The target is a putative oxidoreductase from the Terrabacteria group.

Target sequence: MNLNGKRVVVTGGGSGIGLAMALAFADEGAAVVITGRNQTKLAAAAAKHPNISSQVCDVADEAAVVALRDAMDADGGTDVLVNNAGIMHTFDVTQGFPLEKQLQEIDIDVSGPVRLVHHFLSGMLQRESVIVNVSSGLAYAPYAPAPVYSASKAFLHSYTQSLRAQLADTAVRVVELLPPVVDTELAADLDPSFPRISPEKLVAALLKGLKNNTDEITPGQSAQLKLMSRLAPGFLFQQMNKNAKR

Starting minibinder sequence: GEAETQREFERRVRILRIFNDAMLRSGMDAPDLAFAVRFGRAFVADFARKYGAPERTAALQRLVDDFRREAEAQ

Modelled complex:
């Protein structure tokens, strides 16, 4: 897909890999709307490029998602929808981590993408468009200290496969980006022995995959996790979780 | 027993060959190669811990070492 002149939505675009993707799309000539829950953070992010604008949208809030869809439709529609918004909690299930935070994580990381697809799809079916679901290498094997996050990314991986199959004969392409550990604030609580890639390397892989019509973009170590999850899933799980007791 | 150890050794040879071939075809950069080698070494160490079998462990280690050398030559 040529991104010049395209209209892009990036959820969770105010920081981390979301902001890196937004800047890269904008550098390619796209008009990018970044969303998130923090107006101050979004405004600072949007100021980094003249082609980036912002709209406050909590993906857990149905009315906010509908308002975002309506704003995009009023201003020329949506060519690329990037479901990137997410949070991650690491916790020990025996230590009473708040249920409400666990359910909020599901609502953002699982229900959020489902809401976006549900409300945006009818408009996107009327044009050559792309849905990009940002899951994780953890979709292939869970990291036990992040049980809700790992499960949410496995959900999104499976959901994305079903979407791709159902939309195969339409003008909508479905792409999955499966990042490994990326050097961002989201990764601050992860085992420091996990190798990390730069946001720039991740975004380069995304842009290359979009140009080459790649269905699953597995940058860095994610490709190796995918293969080992099929060849030796028990060993992979054991290896990823050998230090799980923090 | 010896039959279980031999069966497991043969399984891990097959896994390493499939993994190594796929990684060589993918065209890895240096960090990706380092991760793949680290993973292979952990897989061999797991066999050694569970079964001992030093001659078979050494054979598995040679598959990882040969993979690293071949990948570095590309």
């Amino acid at each position: 897909m040529n991104l010049n002149g395209k209209r892009v939505v990036v959820t969770g675009g105010g920081s981390g890999i979301g902001l890196a993707m937004a800047l890269a799309f904008a550098d390619e000539g796209a008009a990018v709307v970044i969303t998130g829950r923090n107006q101050t953070k979004l405004a600072a992010a949007a100021a980094k490029h003249p082609n980036i604008s912002s709209q406050v949208c909590d993906v857990a809030d149905e009315a906010a998602v509908v308002a975002l869809r309506d704003a995009m439709d009023a201003d020329g529609g949506t060519d690329v929808l990037v479901n990137n918004a997410g949070i991650m909690h690491t916790f020990d299930v025996t230590q009473g981590f708040p249920l409400e935070k666990q359910l909020q994580e599901i609502d953002i990381d699982v229900s959020g993408p489902v809401r976006l697809v549900h409300h945006f799809l009818s408009g996107m079916l009327q044009r050559e468009s792309v849905i990009v679901n940002v899951s994780s290498g953890l979709a292939y094997a869970p990291y036990a200290p992040a049980p809700v996050y790992s499960a949410s990314k496995a959900f999104l991986h499976s959901y994305t496969q079903s979407l791709r199959a159902q939309l195969a004969d339409t003008a909508v392409r479905v792409v999955e980006l499966l990042p490994p550990v990326v050097d961002t604030e989201l990764a601050a609580d992860l085992d420091p022995s996990f190798p990390r890639i730069s946001p720039e390397k991740l975004v380069a892989a995304l842009l290359k995959g979009l140009k080459n019509n790649t269905d699953e973009i597995t940058p860095g170590q994610s490709a190796q996790l995918k293969l080992m999850s099929r060849l030796a899933p028990g060993f992979l799980f054991q290896q990823m979780n050998k230090n799980a007791k923090r | 027993g010896e039959a279980e150890t031999q069966r497991e050794f043969e399984r891990r040879v097959r896994i390493l060959r499939i993994f190594n071939d796929a990684m060589l075809r993918s065209g890895m950069d240096a960090p990706d190669l380092a991760f793949a080698v680290r993973f292979g070494r952990a897989f061999v160490a797991d066999f050694a811990r569970k079964y001992g079998a030093p001659e078979r462990t050494a054979a598995l280690q040679r598959l990882v070492d040969d993979f690293r050398r071949e990948a570095e030559a590309q």

All structures and binding effects described here are computed, and none has been measured.

The first mutant, p.Asp29Asn, ranks lower than the starting binder. Asp29, in the loop between binder helices 1 and 2, forms a salt bridge with target Lys201, whereas asparagine only grazes that lysine. The side chains are similar in size, so the lost negative charge is the likely cause. The starting binder remains the parent sequence, on which the next mutant is built.

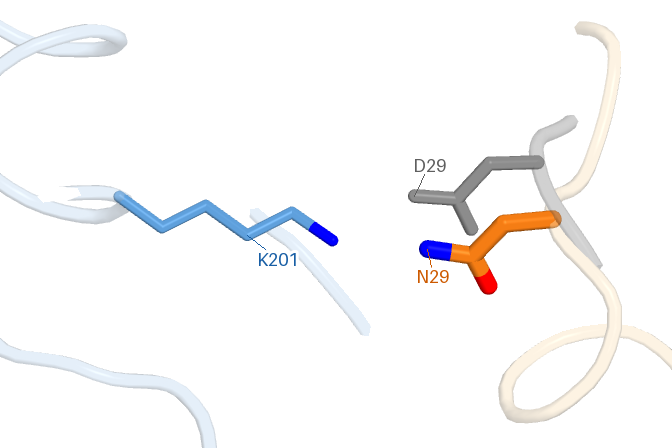
Binder p.Asp29Asn beside target Lys201, with the old side chain in gray, the new one in orange and the target residue in blue. The close-ups each come from a single predicted structure, whose polar contacts are dashed; some don't hold up in repeat predictions, and the text doesn't count them.

The replacement p.Phe43Tyr leaves predicted binding about the same. In binder helix 2, Phe43 rests against target Phe235. Tyrosine keeps that contact and also reaches target Ala232, while binder Phe39 loses contact with target Gln239. The gain and loss may offset each other, and Phe43 is retained.

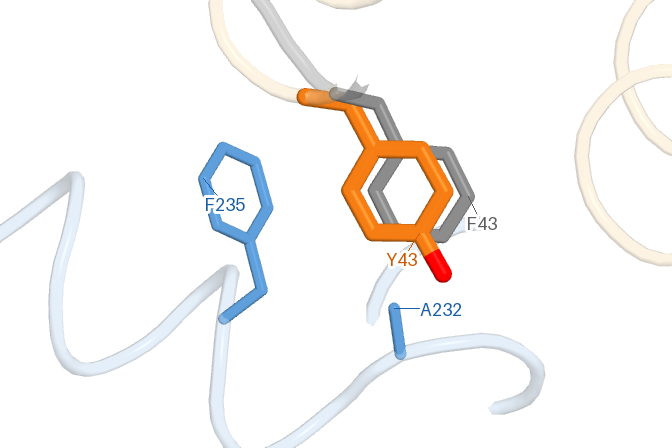
Binder p.Phe43Tyr with target Ala232 and Phe235.

A mutant combining p.Ala22Phe, p.Phe35Asp and p.Phe39Ile ranks far worse. In binder helix 1, Phe22 lies against target Leu227, which alanine hardly reaches. In helix 2, Asp35 keeps contact with target Pro195 but loses Gln221 and Gln224, and Ile39 meets target Gln224 in place of Met228, Phe235, Leu236 and Gln239. The binder shifts on the target, and its Ala36 backbone loses a hydrogen bond to target Gln224. Removing aromatic bulk from helix 2 plausibly unseats it, although no single replacement can be blamed. None is kept.

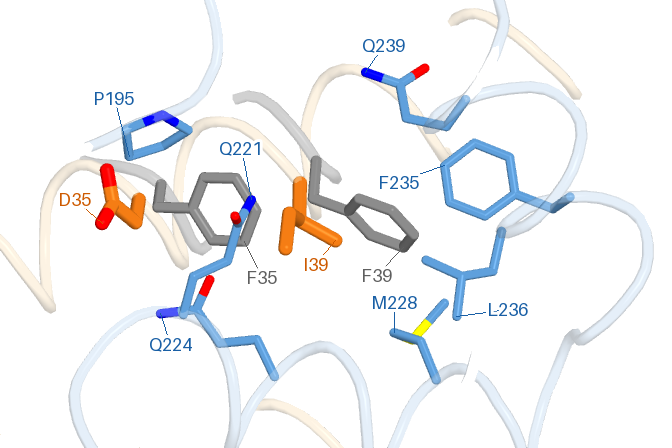
Binder p.Phe39Ile and p.Phe35Asp with target Pro195, Gln221, Gln224, Met228, Phe235, Leu236 and Gln239.

The replacement p.Met28Gln is predicted to improve binding. Met28, in the binder loop, has no persistent contact with the target, whereas glutamine hydrogen-bonds to the backbone of target Gly220 and to target Gln224. An amide can both donate and accept hydrogen bonds, which probably suits this polar spot and outweighs the loss of the bond from the binder's Ala36 backbone to target Gln224. This mutant becomes the parent sequence.

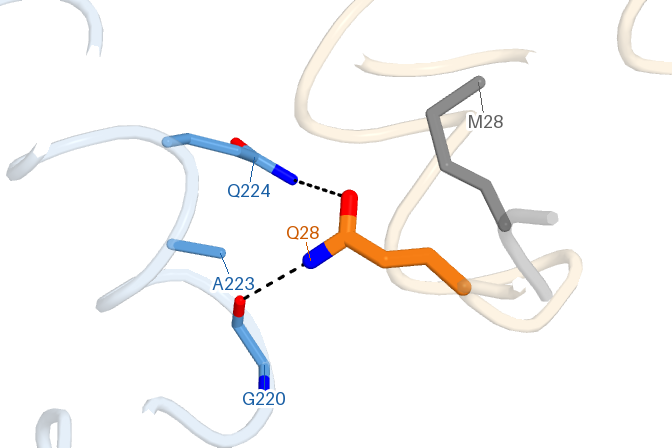
Binder p.Met28Gln with target Gly220, Ala223 and Gln224.

With p.Ala48Gly, the ranking is essentially unchanged. Neither residue at this position in binder helix 2 makes lasting contact with the target. Glycine generally destabilizes helices relative to alanine, but no clear penalty appears here. The parent sequence keeps Ala48.

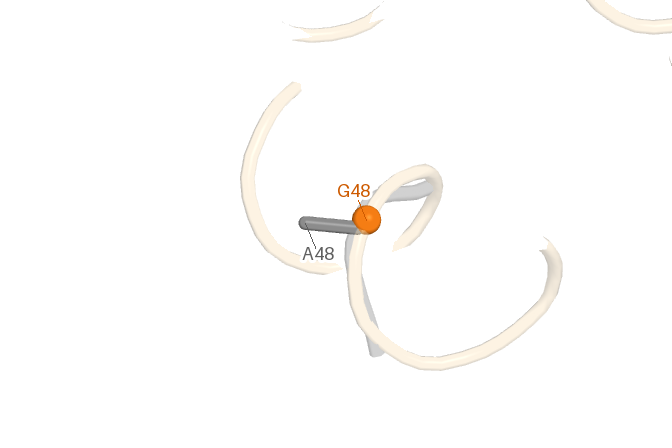
Binder p.Ala48Gly, with no target residue near enough to be drawn.

Together, p.Ile18Glu, p.Phe43Leu and p.Asp46Asn are computed to be unfavorable. Glu18 in binder helix 1 preserves isoleucine's contact with target Leu231 and adds a salt bridge to target Arg230. In helix 2, Leu43 and Asn46 still lie against target Phe235, and Ala42 gains contact with target Gln239, but binder Phe39 parts from Phe235. Poorer packing around that ring, or a charge beside the nonpolar Leu231, could outweigh the salt bridge. The effects cannot be separated, and the set is discarded.

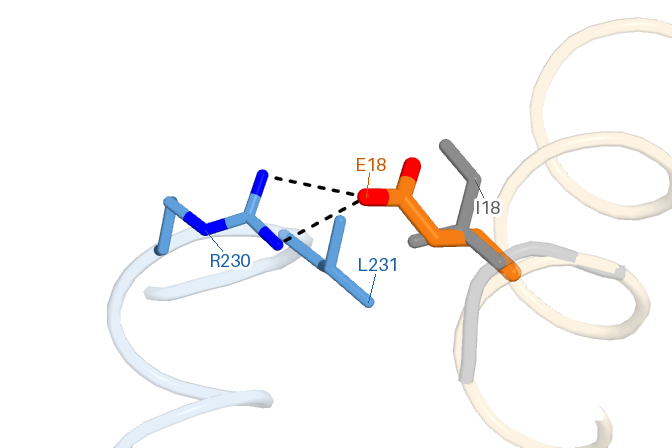
Binder p.Ile18Glu with target Arg230 and Leu231.

The p.Gln28Glu mutant ranks lower than the parent sequence. The binder loop residue gives up its hydrogen bonds to target Gly220 and Gln224 and only brushes target Thr218, Gly220 and Ala223. Glutamate has nearly the shape of glutamine, but its charged side chain cannot donate a hydrogen bond, suggesting that the neutral amide matters. Gln28 stays.

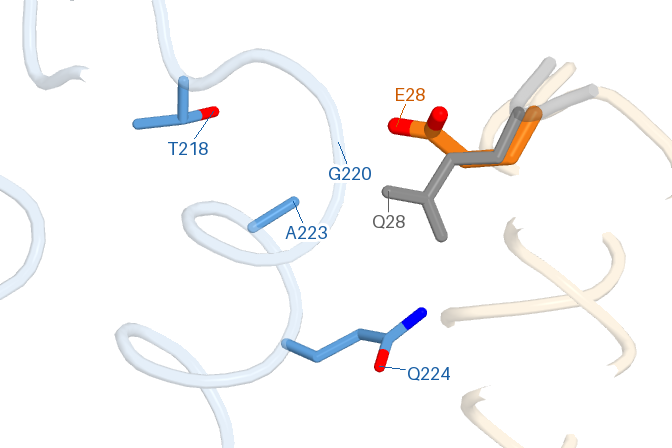
Binder p.Gln28Glu with target Thr218, Gly220, Ala223 and Gln224.

At the same position, p.Gln28His is predicted to impair binding. Histidine also loses the hydrogen bonds to target Gly220 and Gln224, leaving a marginal contact with target Ala223. Its ring can donate and accept hydrogen bonds, so the comparison with methionine, glutamate and histidine points to glutamine's reach and geometry as well as its polarity. The parent sequence is unchanged.

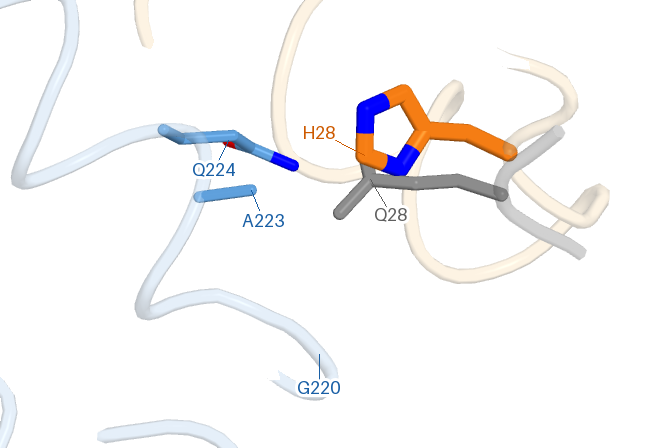
Binder p.Gln28His with target Gly220, Ala223 and Gln224.

Made on the parent sequence containing Gln28, p.Asp29Asn ranks worse. The salt bridge to target Lys201 again dwindles to a glancing contact. The neighboring glutamine in the binder loop apparently does not make up for the missing charge, and Asp29 is retained.

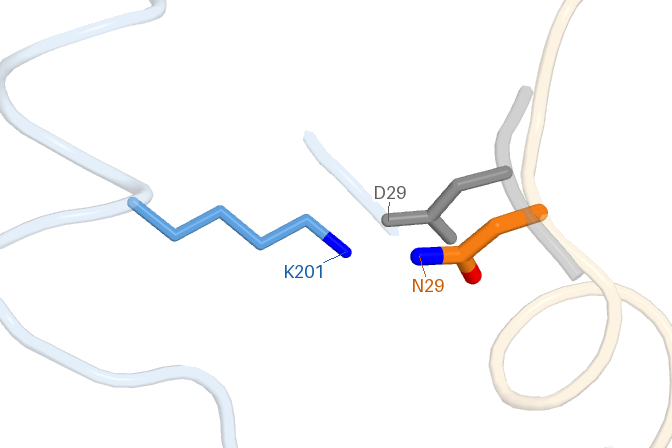
Binder p.Asp29Asn with target Lys201.

The combination of p.Pro31Glu, p.Phe35Trp and p.Leu63Ile ranks higher. Early in binder helix 2, Glu31 lightly touches target Arg196, where proline has no stable contact. Trp35 lies against target Pro195, as phenylalanine does, but lacks its contact with target Gln221. Neither residue at position 63, in binder helix 3, engages the target. A broader ring over the proline or an acid near the arginine might help, but the contacts do not clearly explain the gain or assign it to one replacement. All three enter the parent sequence.

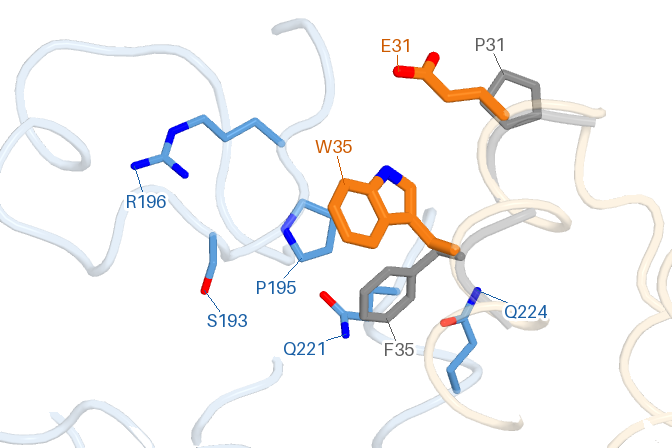
Binder p.Phe35Trp and p.Pro31Glu with target Ser193, Pro195, Arg196, Gln221 and Gln224.

The replacement p.Phe19Thr is computed to be unfavorable. Phe19 in binder helix 1 nestles against target Gln224, Leu227 and Met228, while the smaller threonine merely skims Leu227, Met228 and Leu231. Binder Ala22 and Met23 now meet target Leu227, and binder Arg11 hydrogen-bonds to the backbone of target Leu231. However, binder Gln28 loses its hydrogen bonds to target Gly220 and Gln224, and the binder's Asp32 backbone loses its bond to Gln224. The ring seems both to cover a nonpolar patch and to keep nearby polar contacts aligned. Phe19 is kept.

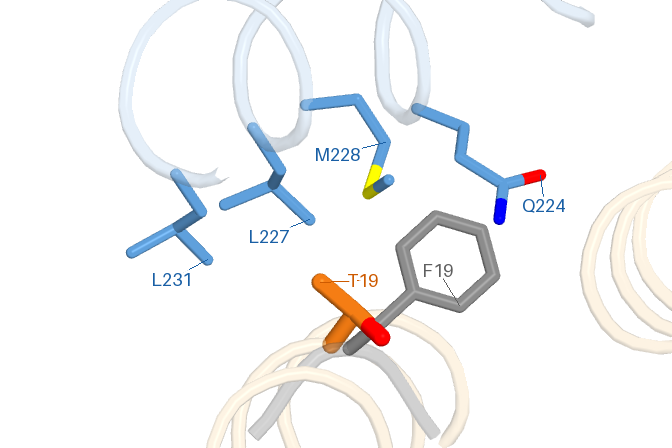
Binder p.Phe19Thr with target Gln224, Leu227, Met228 and Leu231.

The p.Asp46His mutant ranks about level with the parent sequence. Either side chain at this site in binder helix 2 rests on target Phe235. Histidine adds a hydrogen bond to target Gln238, but binder Lys50 loses its own bond to that residue. This exchange of partners may explain the neutral result, and Asp46 remains.

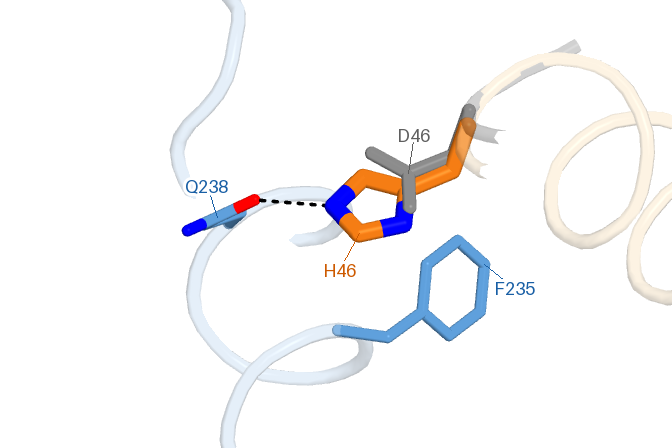
Binder p.Asp46His with target Phe235 and Gln238.

With p.Phe39Met, binding is predicted to improve. Phe39 in binder helix 2 contacts target Met228, Phe235 and Leu236, and methionine retains only Phe235 and Leu236, so the contacts alone do not account for the gain. A flexible, unbranched side chain may fit this nonpolar surface more easily than a rigid ring. The earlier, branched isoleucine is compatible with that reading, although it is tested only alongside other replacements. Met39 is carried forward.

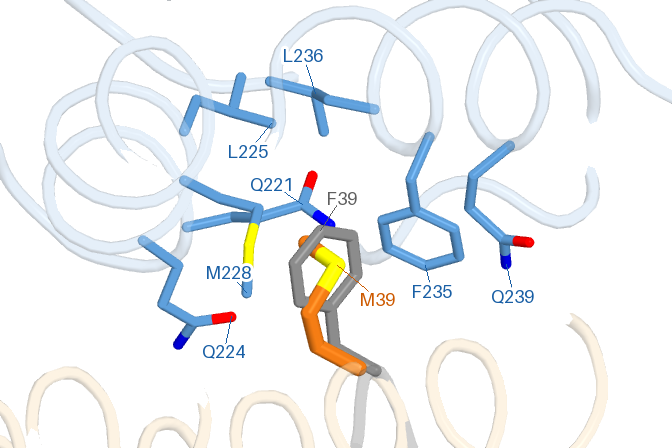
Binder p.Phe39Met with target Gln221, Gln224, Leu225, Met228, Phe235, Leu236 and Gln239.

A mutant carrying p.Arg41Lys, p.Ala48Gly and p.Gln61Leu is computed to be roughly neutral. Binder positions 41 and 48 in helix 2 and 61 in helix 3 make no sustained target contact before or after, which probably explains the tolerance. The binder's Ala36 backbone regains its hydrogen bond to target Gln224 without evident benefit. These replacements are not adopted.

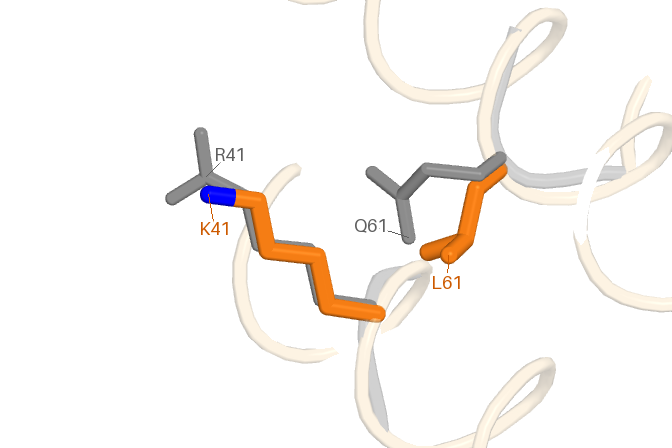
Binder p.Arg41Lys and p.Gln61Leu, with no target residue near enough to be drawn.

The replacement p.Asp32Gln ranks lower. In binder helix 2, glutamine preserves aspartate's contact with target Gly220 and its backbone hydrogen bond to target Gln224, but not its salt bridge with target Lys201. Binder Glu31 pairs with that lysine instead, and binder Trp35 gains contact with target Ile197 and Gly220, while binder Gln28 loses its bond to the Gly220 backbone. The new contacts appear not to compensate for those lost, and Asp32 stays.

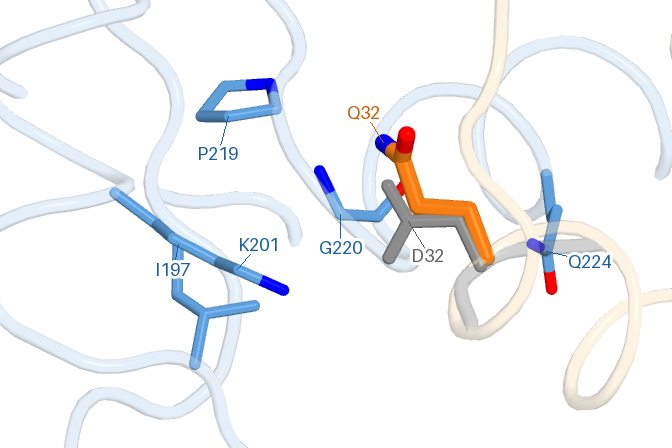
Binder p.Asp32Gln with target Ile197, Lys201, Pro219, Gly220 and Gln224.

The best design overall carries p.Met28Gln, p.Pro31Glu, p.Phe35Trp, p.Phe39Met and p.Leu63Ile. It ranks far higher than the starting binder, and its interface is predicted with confidence.

Final sequence: GEAETQREFERRVRILRIFNDAMLRSGQDAEDLAWAVRMGRAFVADFARKYGAPERTAALQRIVDDFRREAEAQ

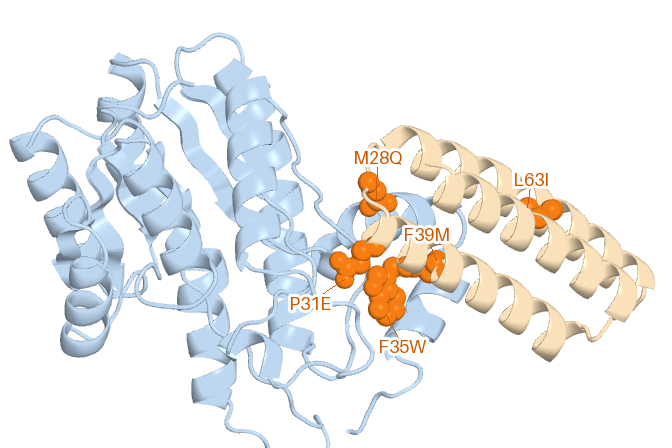
The whole final complex, with the target in pale blue, the binder in pale orange and the side chains that differ from the start as orange spheres.

Against this target, the predictions favor a binder that combines precise polar contacts with nonpolar packing. The polar contacts come from binder Gln28, whose neutral amide reaches the backbone of target Gly220, and from binder Asp29 and Asp32, whose negative charges pair with target Lys201. In helix 1, a large nonpolar residue such as Phe19 is favored against target Leu227 and Met228, with binder Ile15 and Ile18 covering target Leu231 and binder Met23 meeting target Gln224. In helix 2, methionine is preferred to phenylalanine at position 39, against target Phe235 and Leu236. Beside that same Phe235, binder position 43 accepts phenylalanine or tyrosine, and position 46 aspartate or histidine. An aromatic residue at binder position 35 appears to suit target Pro195, although that evidence comes only from combined replacements.

The predictions argue against methionine, glutamate or histidine at binder position 28, neutral amides at 29 or 32, and a small polar residue such as threonine at 19. They also caution against accepting a new salt bridge or hydrogen bond as a gain without checking which existing contacts it displaces.